# Substitutions in a nanobody against a clostridial folate pathway enzyme

The target is 2-amino-4-hydroxy-6-hydroxymethyldihydropteridine diphosphokinase from Clostridia, an enzyme of folate biosynthesis.

Target sequence: MSKSYLGLGTNIGDRIRYINEALKILNSNPNINITKKSKLYETKAWGYKEQADFLNMCIEIETSLNPYELLNACQGVEKDLNRERKIRWGPRTIDVDILFFNDIILQEENLEIPHPRIKERAFVLIPLIDLNDKLKIDNISINEYLKSLTTEEREEVKEFIGNEKSI

Starting binder, a nanobody (VHH) of 113 residues: QVQLQESGGGLVQPGGSLRLSCAASGTLASIKIVGWYRQAPGKERELVASIYSNGNTLYAESVEGRFTISRDNVKNTLYLQMNSLKPEDTAMYYCRDLSGSSWGQGTQVTVSS

In silico complex, binder last:
Amino acid sequence: MSKSYLGLGTNIGDRIRYINEALKILNSNPNINITKKSKLYETKAWGYKEQADFLNMCIEIETSLNPYELLNACQGVEKDLNRERKIRWGPRTIDVDILFFNDIILQEENLEIPHPRIKERAFVLIPLIDLNDKLKIDNISINEYLKSLTTEEREEVKEFIGNEKSI
Amino acid sequence: QVQLQESGGGLVQPGGSLRLSCAASGTLASIKIVGWYRQAPGKERELVASIYSNGNTLYAESVEGRFTISRDNVKNTLYLQMNSLKPEDTAMYYCRDLSGSSWGQGTQVTVSS
Repeated sequence: MSKSYLGLGTNIGDRIRYINEALKILNSNPNINITKKSKLYETKAWGYKEQADFLNMCIEIETSLNPYELLNACQGVEKDLNRERKIRWGPRTIDVDILFFNDIILQEENLEIPHPRIKERAFVLIPLIDLNDKLKIDNISINEYLKSLTTEEREEVKEFIGNEKSI
Repeated sequence: QVQLQESGGGLVQPGGSLRLSCAASGTLASIKIVGWYRQAPGKERELVASIYSNGNTLYAESVEGRFTISRDNVKNTLYLQMNSLKPEDTAMYYCRDLSGSSWGQGTQVTVSS
């Protein structure tokens, strides 16, 4: 069994429902066991002000899948939930990203682990710290990467206090 | 898509200094985190130093106090000033968008008497 960390994000439609559906699909896979869930966080949408704010969380899983099989599973969730096309513009319904897979470093054209954008994204770093504040990228802790962001970037990520009974 | 090209490597004696340069083909300021990695023979690549667009820097513990990363957004050039060089600093050095997926050719630094 391998340990992996996944990032989930959505900014369209019923955001809580999409996150819950993604978790259900992942947990229905007999080779995936969700072991920890972060809090939900909300971040203001970039670009157009009429877009909904992003909801993000991270999960810790145990899996018998290898990294590429896990990628396929994550892409499968995205396909299942993004099937309804939105008009011409706007982000996808949900993103499911592999952030870590054990302690491996993988740098392939279609899969990079640790995910290359963790270091610059407070909305990933903050929920990851909920799960495991000992995680490191390039032997530097994720806490250090978070501190290196601006105060504004850190403060834009706010804990989502909604109806949490379903998460 | 900003391409980055390393230069400035060479042979230097222990205790010496070198300055590596990384020329950007586009706008360096558009890269949120840019930095230097190194790889010694038979070892894994490791992050040496990085600089955020906000000016904040991160250094590997092994080089802190000896190396200085800087960027010149007007010249579109990233620098690594390496002082008090040790044999352990011998490696191929790469500059890179820390969120990017590709690696360049790098520039060799050899610290040897």

The site lies toward the target's C-terminal end. It includes a charged stretch with Pro116, Arg117, Lys119 and Glu120, and a mixed polar and nonpolar surface of helix and loop running from Asp138 to Glu153. Numbering is sequential along each chain and follows no antibody scheme.

All structures and binding changes here are computed rather than measured, and reflect how a predictive model rates each variant's interface. Each variant is made from, and compared with, the best design so far, called the working design. At first this is the starting nanobody, which has no reliable predicted placement on the target.

1. Asn56Met, when placed in CDR2 of the working design, shifts predicted binding unfavorably. It trades a short amide that can form hydrogen bonds for a longer, nonpolar side chain. Neither version has a dependable pose, so no particular contact explains the decline.

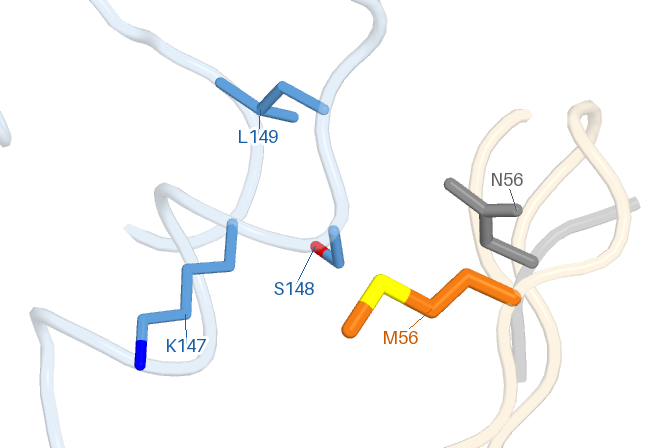
Asn56Met near target Lys147, Ser148 and Leu149, with the old side chain in gray, the new one in orange and the target's residues in blue. Each close-up shows one of several predicted models, with close polar atoms joined by dashes; the text goes by what most predictions agree on, which may be fewer bonds.

2. If Asn56Gln is engineered into this binder, the target is expected to find it a looser partner. Glutamine keeps the amide but carries it a methylene farther out. Since methionine also fares worse, the shorter reach of asparagine may matter, although the placement is too uncertain to confirm this.

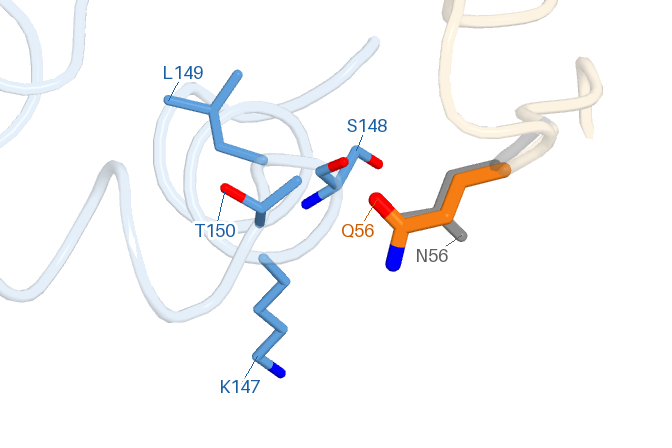
Asn56Gln beside target Lys147, Ser148, Leu149 and Thr150.

3. As a result of Tyr52Ser, predicted affinity toward the target is lost. This CDR2 position keeps a hydroxyl but gives up the aromatic ring and most of its packing surface. There are no trustworthy contacts to compare before or after.

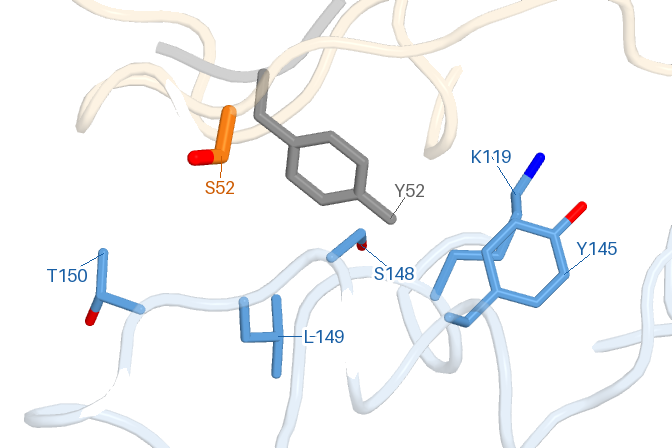
Tyr52Ser with target Lys119, Tyr145, Ser148, Leu149 and Thr150.

4. The modelled interface after Tyr52Gln is plausibly less stable. Glutamine reaches farther than serine and can also form hydrogen bonds, yet the binder remains unsettled. Together the two results suggest that a polar group alone cannot replace the tyrosine.

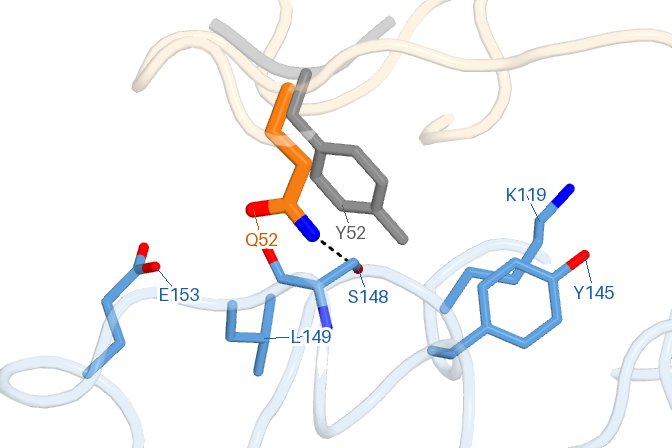
Tyr52Gln with target Lys119, Tyr145, Ser148, Leu149 and Glu153.

5. Placing Gly100Asp in the working design moves computed binding in an unfavorable direction. Aspartate adds a negative charge to CDR3 and restricts a backbone that glycine leaves flexible. Either could be the cost, and the uncertain pose cannot separate them.

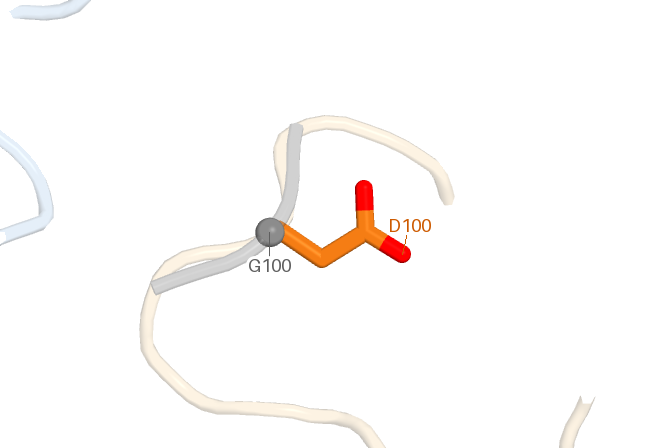
Gly100Asp, with no target residue near enough to be drawn.

6. With Ile33His engineered into CDR1, the nanobody is predicted to be a looser partner for the target. A branched hydrocarbon gives way to a polar aromatic ring. The position may prefer an aliphatic side chain, but no reliable contacts are available to test that reading.

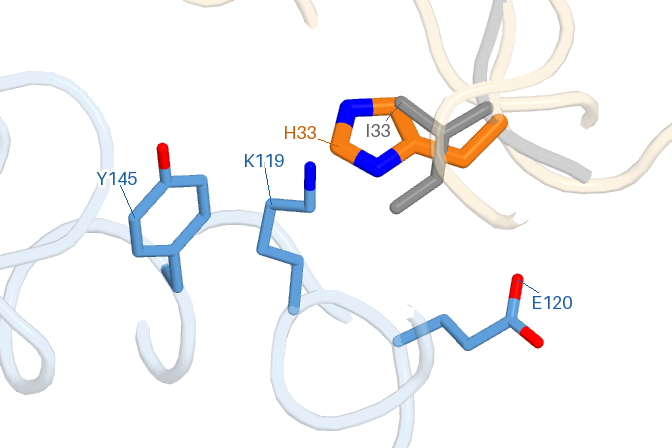
Ile33His near target Lys119, Glu120 and Tyr145.

7. Leu98Phe results in a loss of expected affinity. This CDR3 side chain stays hydrophobic while becoming larger and more rigid. The extra bulk may be unwelcome, though the binder's position on the target is still unresolved.

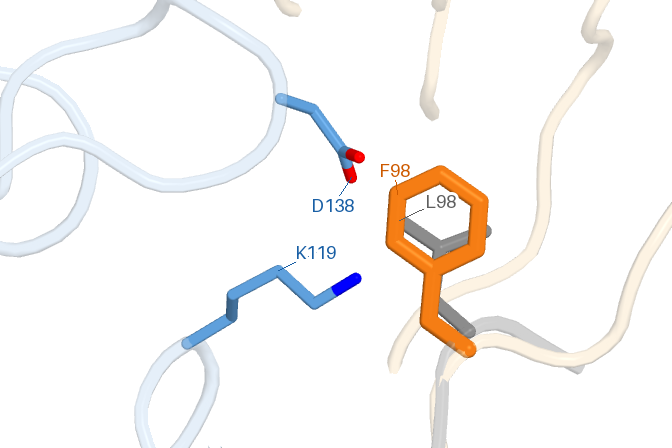
Leu98Phe with target Lys119 and Asp138.

8. After Ile33Phe, the predicted interface is plausibly less stable. Phenylalanine is nonpolar, so polarity alone is unlikely to explain why both it and histidine fall behind isoleucine. Their flat rings are a possible common cause, inferred without a credible pose for either.

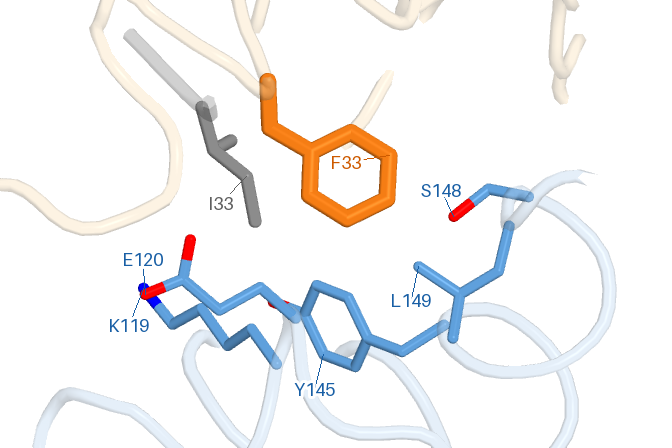
Ile33Phe with target Lys119, Glu120, Tyr145, Ser148 and Leu149.

9. Leu58Thr, introduced into CDR2 of the working design, shifts modelled binding for the worse. Threonine is shorter and more polar than leucine and offers less surface to bury. Neither design is placed firmly enough to tie the result to a target residue.

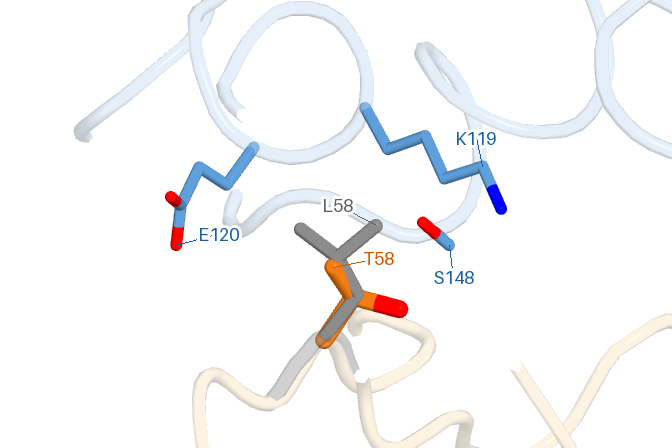
Leu58Thr near target Lys119, Glu120 and Ser148, with the old binder laid onto the new pose.

10. If Ser101Leu is built into CDR3, the target is expected to hold the binder more loosely. A small hydroxyl side chain becomes a larger hydrophobic one. Such a group generally helps only where it meets a matching surface, and the doubtful pose gives no evidence of one.

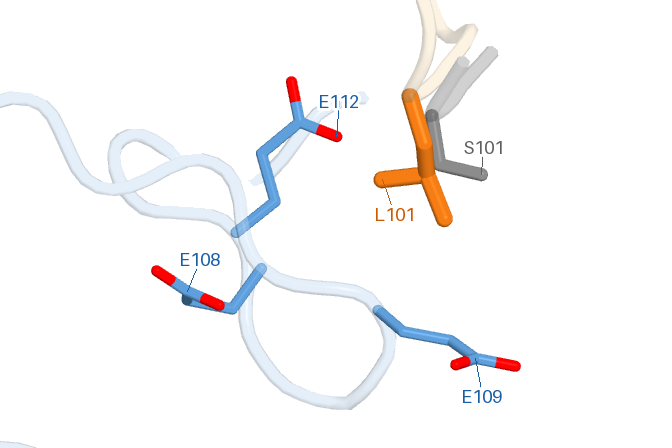
Ser101Leu near target Glu108, Glu109 and Glu112.

11. As a result of Gly100Leu, computed affinity falls. Both a charged and a nonpolar replacement now trail glycine, which suggests that this part of CDR3 benefits from its small size or backbone freedom. Contacts cannot settle the question, and the starting sequence remains the working design.

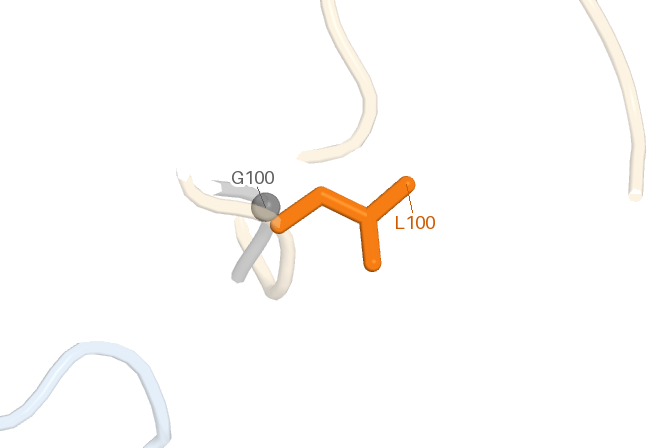
Gly100Leu, with no target residue within drawing distance.

12. The modelled interface after Ile33Leu is plausibly far more stable. The nanobody now takes a well-defined position, with its Leu33 resting against target Lys119. Lysine has a long hydrocarbon stem beneath its charged tip, a suitable partner for an aliphatic side chain. Leucine matches isoleucine in size but branches one carbon farther from the backbone, so the gain probably comes from a fit that neither isoleucine nor the rings provide. Ile33Leu is carried forward.

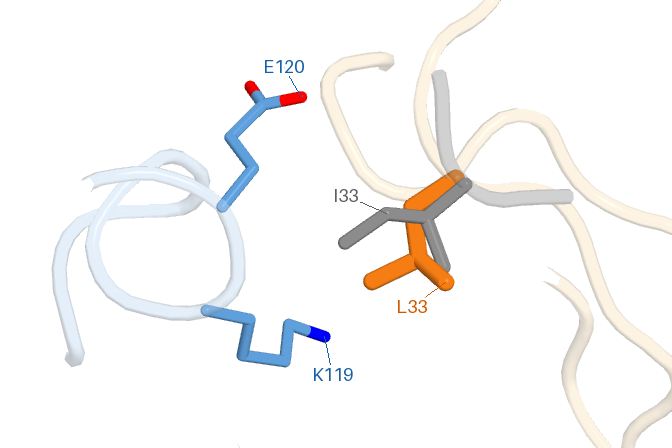
Ile33Leu beside target Lys119 and Glu120.

13. Ser99Ala, when placed in the working design, shifts predicted binding favorably. In CDR3, Ser99 only grazes target Pro116, Arg117 and Glu120, whereas Ala99 sits against Pro116 and Arg117. A methyl group suits the proline ring and the nonpolar part of arginine, and removing the hydroxyl may spare the cost of burying a polar group without a partner. Ser99Ala joins Ile33Leu in the working design.

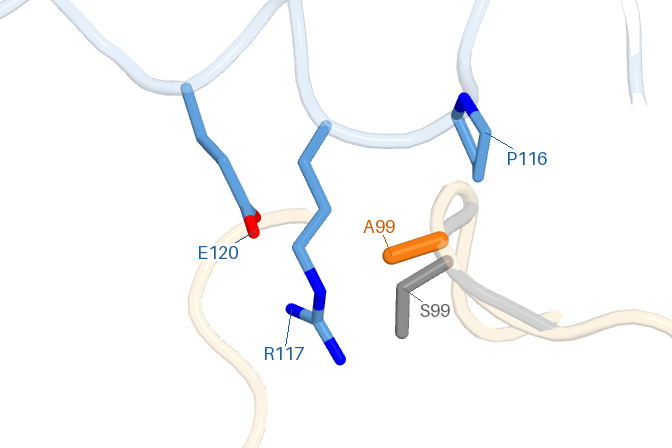
Ser99Ala beside target Pro116, Arg117 and Glu120.

14. If Leu58Ala is engineered into this binder, the target is predicted to find it a far looser partner. Binder Leu58 lies against target Ile140, Tyr145 and Ser148, a largely hydrophobic patch. With alanine there, the nanobody no longer has a reliable placement. A methyl group is probably too short to cover the patch, a reading that also fits the earlier decline with threonine. Leu58 stays.

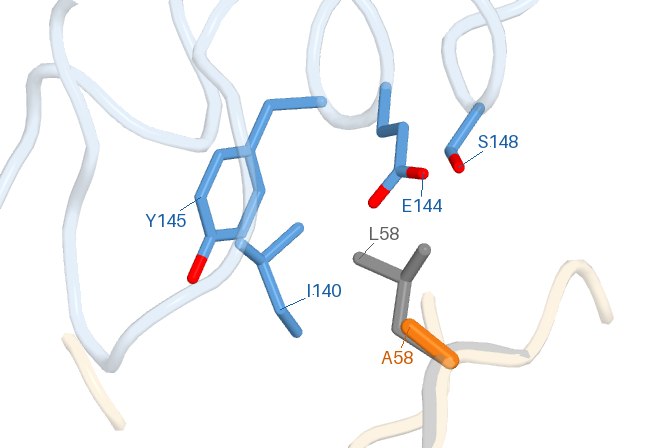
Leu58Ala laid onto the earlier design's pose, with target Ile140, Glu144, Tyr145 and Ser148.

15. As a result of Leu98Ala, predicted affinity toward the target is gained. Binder Leu98 presses against target Lys119, while Ala98 only brushes Pro116 and Lys119. Elsewhere, the binder's framework Tyr37 loses its hydrogen bond and packing with target Asp138, and binder Asp97 comes close to the similarly charged target Glu120. These changes look like costs and do not explain the gain. Relief of crowding near Lys119 is one possibility, consistent with the poorer result for phenylalanine. Leu98Ala is carried forward.

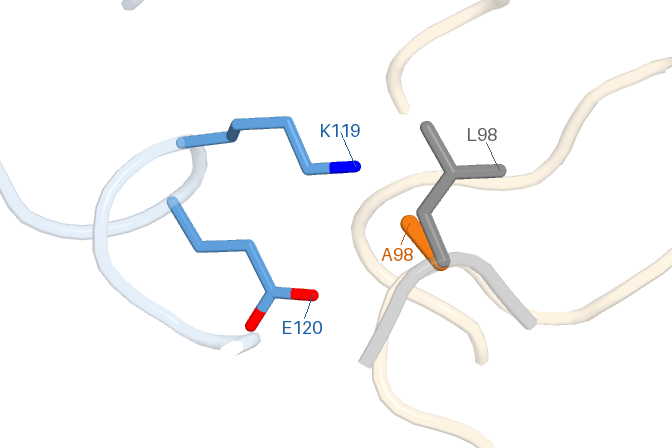
Leu98Ala near target Lys119 and Glu120.

16. The computed interface after Tyr52Ile is plausibly far less stable. Binder Tyr52 forms a hydrogen bond to the backbone of target Lys119 and lies against Ser148 and Leu149. With isoleucine, the whole pose becomes uncertain. Tyrosine seems to do two jobs, supplying a broad ring for packing and holding a hydroxyl within reach of the backbone. Isoleucine, serine and glutamine all lack that combination, and Tyr52 is retained.

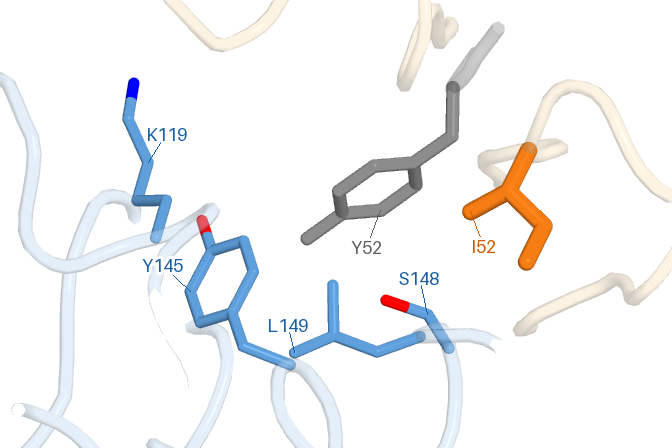
Tyr52Ile with target Lys119, Tyr145, Ser148 and Leu149.

17. Leu33Tyr, placed in the working design, shifts expected binding unfavorably. Tyr33 keeps the contact with target Lys119 and also reaches Tyr145. Binder Lys32 gains a hydrogen bond to the backbone of target Glu120, binder Tyr37 gains one to Lys119, and binder Trp103 meets target Gln107. The close approach of binder Asp97 to Glu120 disappears, but so does the packing of binder Ala99 against target Arg117. Most of this looks helpful, so the contacts do not readily explain the decline. As with histidine and phenylalanine, a ring may fit this position poorly. Leu33 stays.

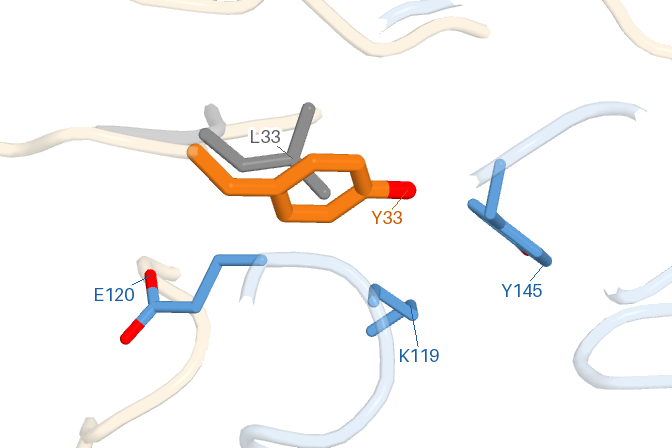
Leu33Tyr beside target Lys119, Glu120 and Tyr145.

The best design overall is variant 15, which carries Ile33Leu + Leu98Ala + Ser99Ala. Its predicted binding is far better than that of the starting nanobody, and its interface is modelled with confidence.

Final sequence: QVQLQESGGGLVQPGGSLRLSCAASGTLASIKLVGWYRQAPGKERELVASIYSNGNTLYAESVEGRFTISRDNVKNTLYLQMNSLKPEDTAMYYCRDAAGSSWGQGTQVTVSS

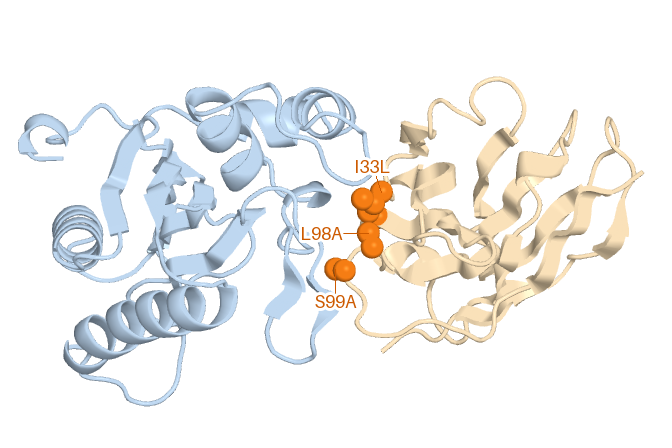
The whole final complex, with the target in pale blue, the binder in pale orange and the side chains of Ile33Leu + Leu98Ala + Ser99Ala as orange spheres.

For this target, the predictions favor a closely fitted aliphatic side chain against its Lys119, supplied by leucine at binder position 33. Next to it, binder Lys32 lies against target Glu120 and forms a salt bridge with Glu153, while framework Leu47 contacts target Asp138. Neither of those two binder positions is varied, so their importance is untested.

In CDR2, the predictions favor tyrosine at 52 to link the target's Lys119 backbone with Ser148 and Leu149, and leucine at 58 to cover target Ile140, Tyr145 and Ser148. Binder Asn54 and Asn56 form hydrogen bonds to the backbone of target Ser148, which suggests that short amides suit this edge, though only position 56 is tested. In CDR3 they favor small residues: alanine at 98, alanine at 99 against target Arg117, and the original Gly100 and Ser101.

The substitutions to avoid are rings or isoleucine at binder position 33, loss of the tyrosine at 52, and shorter side chains at 58. Longer residues at 56 and added bulk at 98, 100 or 101 are also disfavored, although much of that evidence comes from designs with uncertain poses. Across the site, the predictions appear to reward side chains of a fitting shape and size more than additional contacts.